# Shaping a minibinder for YsiG

The target is the UPF0213 protein YsiG from Lactococcus lactis subsp. lactis.

Target sequence: MNQYFTYILQCSDKTLYCGYTTDLEKRLATHNSGKGAKYTKTRLPVKLLASVDFDNKNDAMSCEWWFKHKLVRKQKLSLIKNDLIKEKFIEYLELKQKKNIHLK

The binder has 90 residues in three helices, and starts as: MSKEEEDEKADEFEEELEEIVERIMFHDIGEELVNQIFDNYAKARDMLDDLADYKDVEKVFEIIAEYIEKGKELADIAIEEEEERLRRAQ

Computed backbone of the complex, before any changes:
């Protein structure tokens, strides 16, 4: 019923774009039609390298933020190749939860 | 507004949305407020993703700005409530 995605595209210049959507097929078509984000409009065509599905929008949006801001390129490519994005994001959330409990 | 100006404004809104997420990722915020913050985020993000489908982009940007501002207000409330809880726990 409810699927929320963090997705990663490879752009024509080999750079990565990370986004959030509820409809991967529609969003990929929007990007490749030149109607997507500014970043991808000048780097077409794009192709889907990976996606992670969640049952709630909060996790999908948080995963997008984490992927964009907490990882360097080498880590991003490794997680994509090994299909570990979701596992590492959940690990990050668990470590963050432990820090919050420790603070009291 | 030109297409270049629209793209720049959309990028600015995406950055503001990312800042909201960043603020709440570092705080222990109650589930109801987190849901409300992300509801406003999702509405703004959906409109940004579909920007090309709208006839009156300037009006759409006004609506997106309202969702973003509400998200920021809710985040401010949530963070202040967390800080108060931490002070009382001492």

The site on the target includes a helical surface bearing K57, N58, M61, E64 and W65, the strand residue Y20, and a region running from R27 to K41. Below, target residues are always identified as such; all others belong to the binder. Every structure and outcome here is a computed prediction, untested by experiment.

## Design 1

Problem: What do D7->E and E18->K in helix 1, with D46->Y in helix 2, do to the starting design?

Solution: The design ranks far lower. It cannot be placed reliably on the target, so its contacts are unknown. E18 originally pairs with target K68 and hydrogen-bonds to target H69. Reversing its charge plausibly brings repulsion, though the other replacements may contribute.

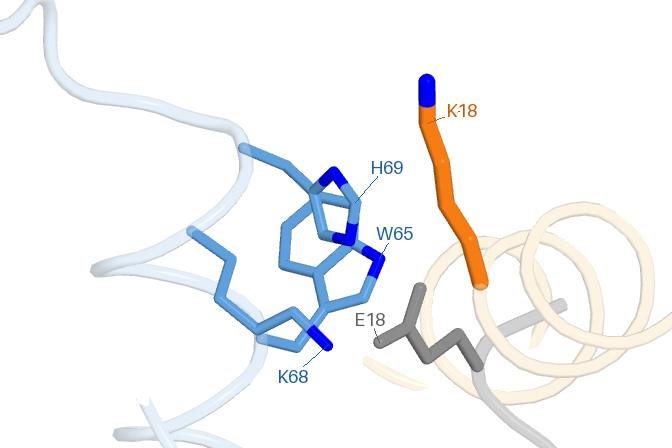
E18->K, with the old side chain gray, the new one orange, and target W65, K68 and H69 blue. In every panel, a dashed line is a polar contact in that particular model; only those that persist from model to model count as bonds in the text.

## Design 2

Problem: How do D11->Q and V21->F in helix 1 fare alongside V34->W and N35->Q in helix 2?

Solution: They are expected to hurt. F21 adds contact with target S62 and W34 settles against target N58, but Q35 gives up the hydrogen bond to that asparagine. D39 also loses its salt bridge to target K57. The added bulk apparently fails to repay these polar losses.

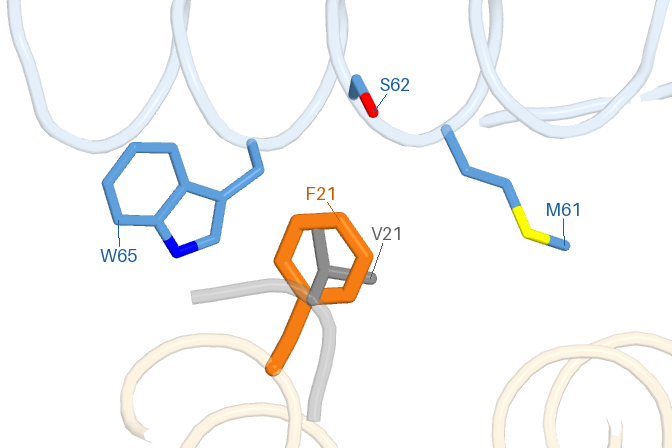
V21->F beside target M61, S62 and W65.

## Design 3

Problem: What follows from V21->M in helix 1, R45->M and D49->F in helix 2, and K72->Q in helix 3?

Solution: Predicted affinity is far lower, and no dependable complex emerges. In the current lead, R45 and D49 form salt bridges with target E64 and R27, respectively. Nonpolar side chains can make neither, which may explain the drop.

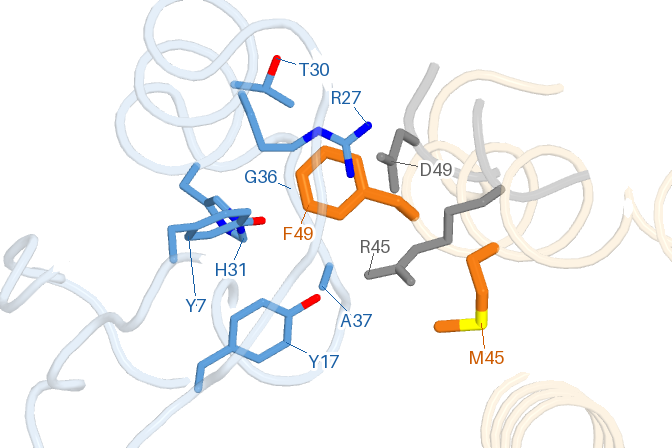
D49->F and R45->M, with target residues including R27, T30 and H31.

## Design 4

Problem: Helix 1 takes E18->D, M25->E and F26->W, and helix 2 takes N35->S. How does the design rank?

Solution: It ranks far lower, with no trustworthy binding position. M25 normally lies against target S62, W65 and K96, so a carboxylate may be costly to bury there. The shorter D18 and S35 might also fall short of their polar partners.

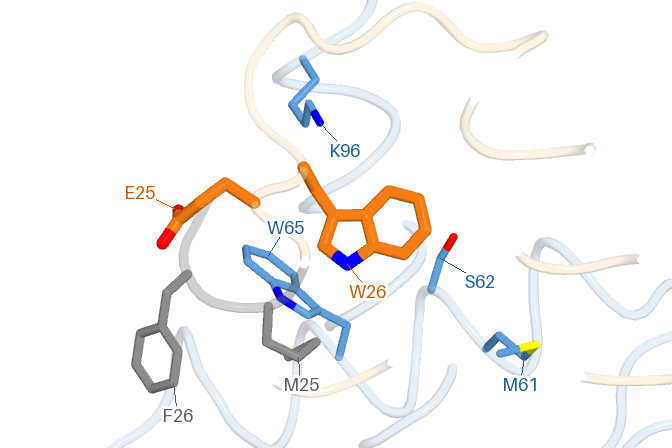
F26->W and M25->E near target M61, S62, W65 and K96, with the old binder overlaid on the new pose.

## Design 5

Problem: Are E8->W and E22->H in helix 1, plus N35->Y in helix 2, expected to help or hurt?

Solution: They are expected to hurt badly, leaving the starting design as the current lead. The complex is too uncertain to read. Rings may fit poorly where E22 meets target W65 and N35 hydrogen-bonds to target N58.

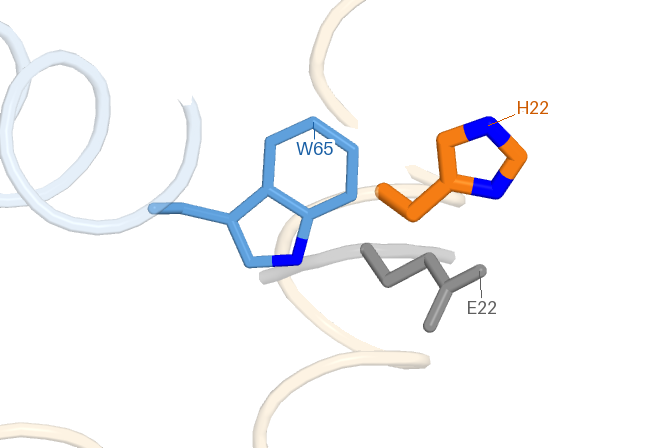
E22->H next to target W65.

## Design 6

Problem: What is the effect of E22->T and F26->N, both in helix 1?

Solution: This is a far better predicted binder and becomes the current lead. T22 keeps the packing against target W65 and adds a hydrogen bond to it, while N26 only grazes the ring that F26 rested on. Elsewhere, D11 gains a salt bridge to target K38. A small hydroxyl-bearing partner probably suits the tryptophan, although the two replacements are not tested separately.

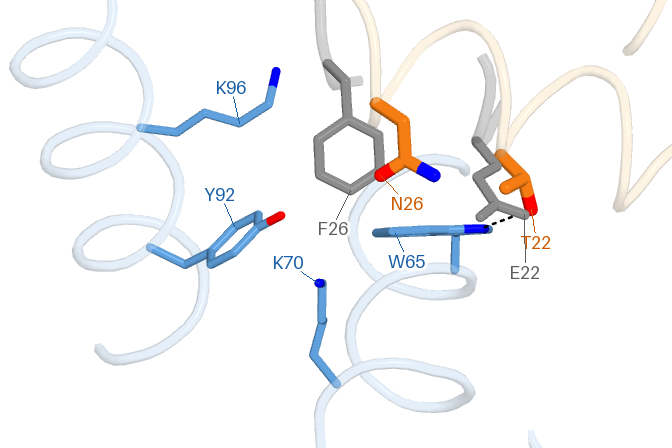
F26->N and E22->T with target W65, K70, Y92 and K96.

## Design 7

Problem: With T22 and N26 retained, how do V21->M in helix 1 and R45->Y and D49->F in helix 2 fare?

Solution: The design ranks higher, and all three carry forward. M21 reaches target S62 as well as W65. Y45 trades the salt bridge with target E64 for packing and a hydrogen bond, and also bonds to the backbone of target Y20. F49 gives up polar bonds to target R27 but spreads across target R27, T30, H31 and G36.

Design 3 also contains M21 and F49, which suggests that tyrosine serves position 45 better than methionine. That design differs at positions 22, 26 and 72 too, so the comparison is imperfect.

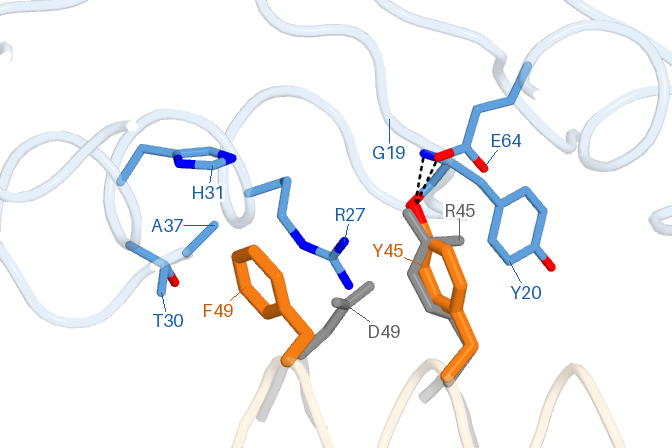
D49->F and R45->Y among target residues including Y20, R27, T30, H31 and E64.

## Design 8

Problem: What happens with M25->I in helix 1 and D53->Q in helix 2?

Solution: Predicted affinity is lower. I25 gains contact with target K96 and Q53 with target K35, but positions 21 and 25 both leave target S62, and T22 stops packing against target W65. Branched isoleucine may fit this patch less well than flexible methionine.

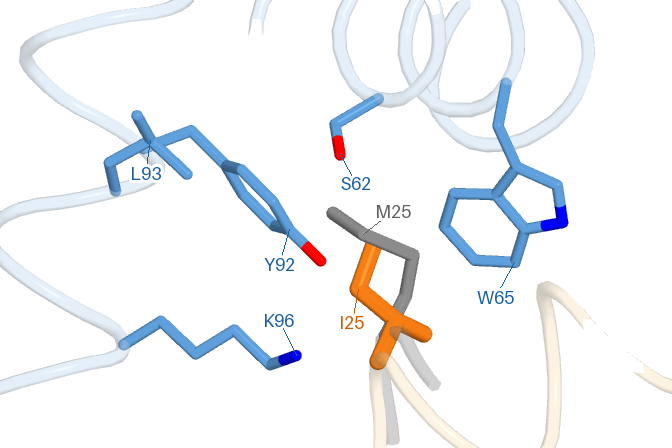
M25->I beside target S62, W65, Y92, L93 and K96.

## Design 9

Problem: How does the current lead respond to D28->N in a loop, D46->E in helix 2 and E83->R in helix 3?

Solution: The set is predicted to be slightly helpful and is kept. E46 packs against and hydrogen-bonds to target Y20, which the shorter aspartate hardly reached. N28 stays against target N100, and R83 has no lasting partner. The extra reach at position 46 may account for the gain, though F49 loses some packing.

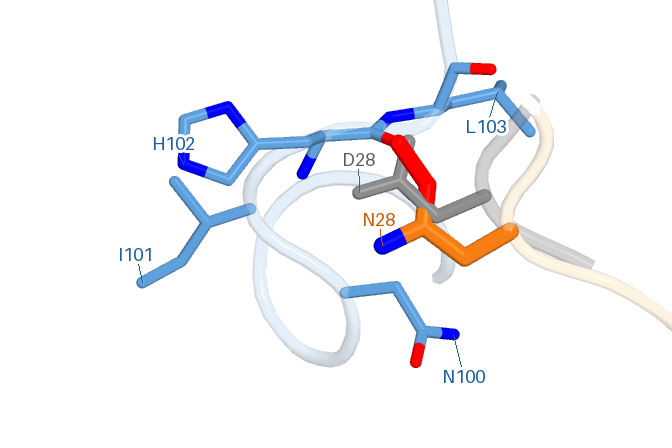
D28->N near target N100, I101, H102 and L103.

## Design 10

Problem: Where do I29->L in a loop and D39->N and D53->S in helix 2 leave the ranking?

Solution: They are predicted to be harmless but bring no gain, so the current lead stands. N39 swaps a salt bridge to target K57 for a hydrogen bond, S53 drops the bridge to target K26, and L29 makes no stable contact. A new bridge from E46 to target R27 may compensate.

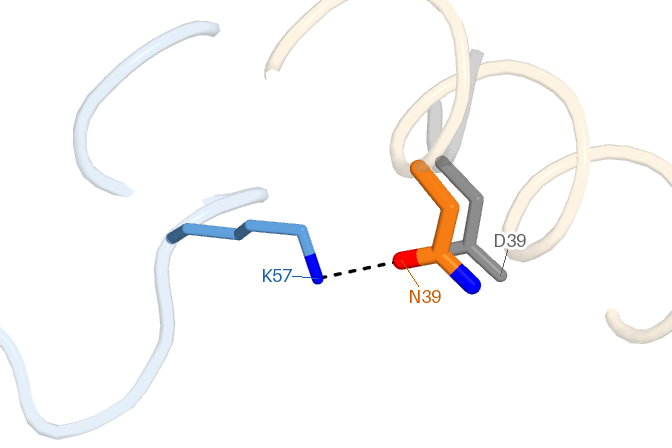
D39->N beside target K57.

## Design 11

Problem: Consider E32->R in a loop, L51->I and D53->S in helix 2, and G71->A in helix 3. What results?

Solution: The design ranks slightly higher and becomes the current lead. None of the new side chains holds on to the target, so direct contacts do not explain it. Elsewhere, H27 gains a backbone hydrogen bond with target K96, and E46 exchanges its hydrogen bond to target Y20 for a salt bridge to target R27. Alanine might also steady helix 3 better than glycine.

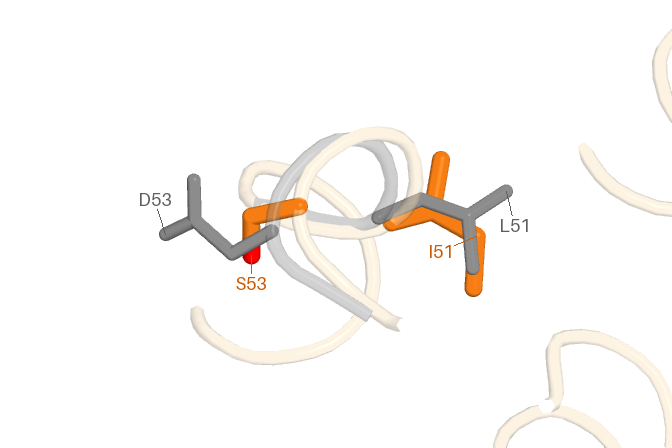
D53->S and L51->I, with the old binder overlaid on the new pose.

## Design 12

Problem: What do M21->V and M25->W in helix 1 do together with N35->S in helix 2?

Solution: They give a far poorer predicted binder. W25 reaches widely, adding target F89, Y92, L93 and K96. However, V21 loses target M61, S35 loses target N58, and the loop's H27 and N28 lose contacts with target K96 and N100. The large ring may gain its surface at its neighbors' expense.

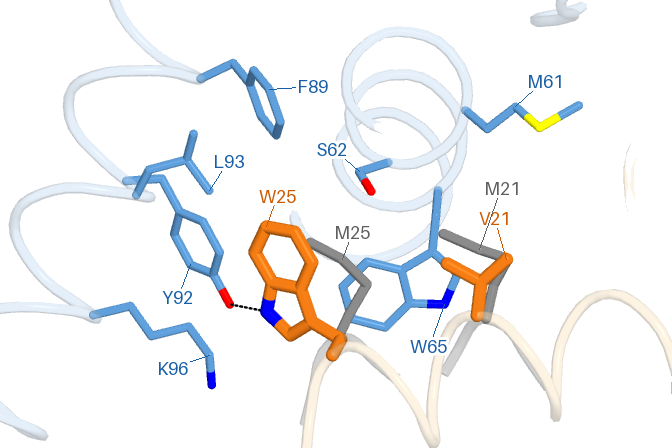
M25->W and M21->V with target residues including M61, W65, F89, Y92 and K96.

## Design 13

Problem: How do I24->V in helix 1 and Y45->H and M47->L in helix 2 affect predicted affinity?

Solution: Predicted affinity is lower. H45 still rests on target Y20 but loses both of tyrosine's hydrogen bonds and its packing against target M61 and E64. Positions 24 and 47 have little or no target contact, making histidine's shorter reach the likeliest cause.

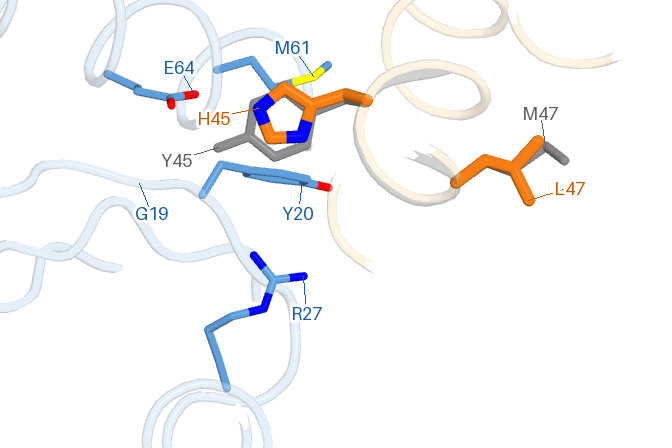
Y45->H and M47->L with target G19, Y20, R27, M61 and E64.

## Design 14

Problem: What comes of N35->L in helix 2, E82->S in helix 3 and Q90->Y at the chain's end?

Solution: The combination is predicted to be harmful. Leucine's side chain cannot hydrogen-bond to target N58, S82 makes no lasting contact, and Y90 merely brushes target L103. The missing bond is a plausible cause: every design replacing N35 ranks lower, though always with other replacements present.

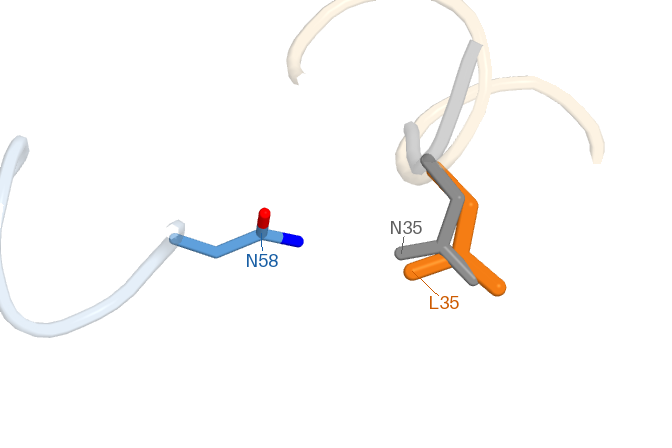
N35->L beside target N58.

## What this target wants from a binder

Design 11 is the best overall and ranks far higher than the start. It combines the replacements from designs 6, 7, 9 and 11.

Final sequence: MSKEEEDEKADEFEEELEEIMTRIMNHNIGERLVNQIFDNYAKAYEMLFDIASYKDVEKVFEIIAEYIEKAKELADIAIEEERERLRRAQ

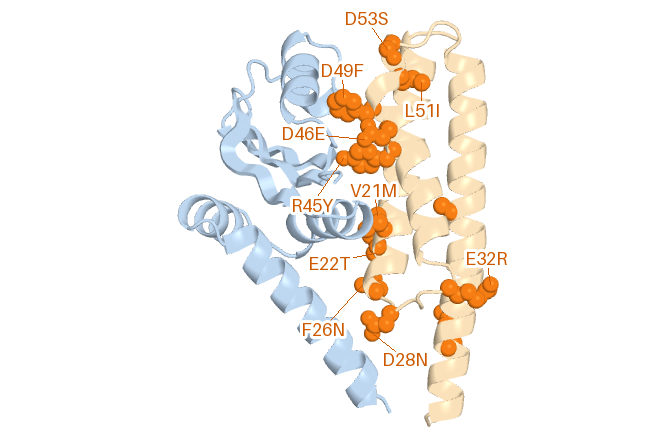
The final complex, with the target pale blue, the binder pale orange, and side chains that differ from the start as orange spheres.

On helix 1, the predictions favor flexible methionines at 21 and 25 against target M61, S62 and W65. They also favor a small hydrogen-bonding threonine at 22, paired with asparagine at 26.

On helix 2, they favor tyrosine at 45, which both packs against and hydrogen-bonds to target Y20 and E64, and phenylalanine at 49 over the patch around target H31. N35 supplies a hydrogen bond to target N58. F38, Y41 and A42 cover target M61, although no design varies them.

Around this core, acidic D11, E18, D39 and E46 meet target K38, K68, K57 and R27, respectively; a neutral amide seems tolerable at 39. The predictions argue against reversing the charge at 18, replacing N35, putting methionine or histidine at 45, or placing a charged, branched or very bulky residue at 25. Each of these cautions comes from replacements made in groups.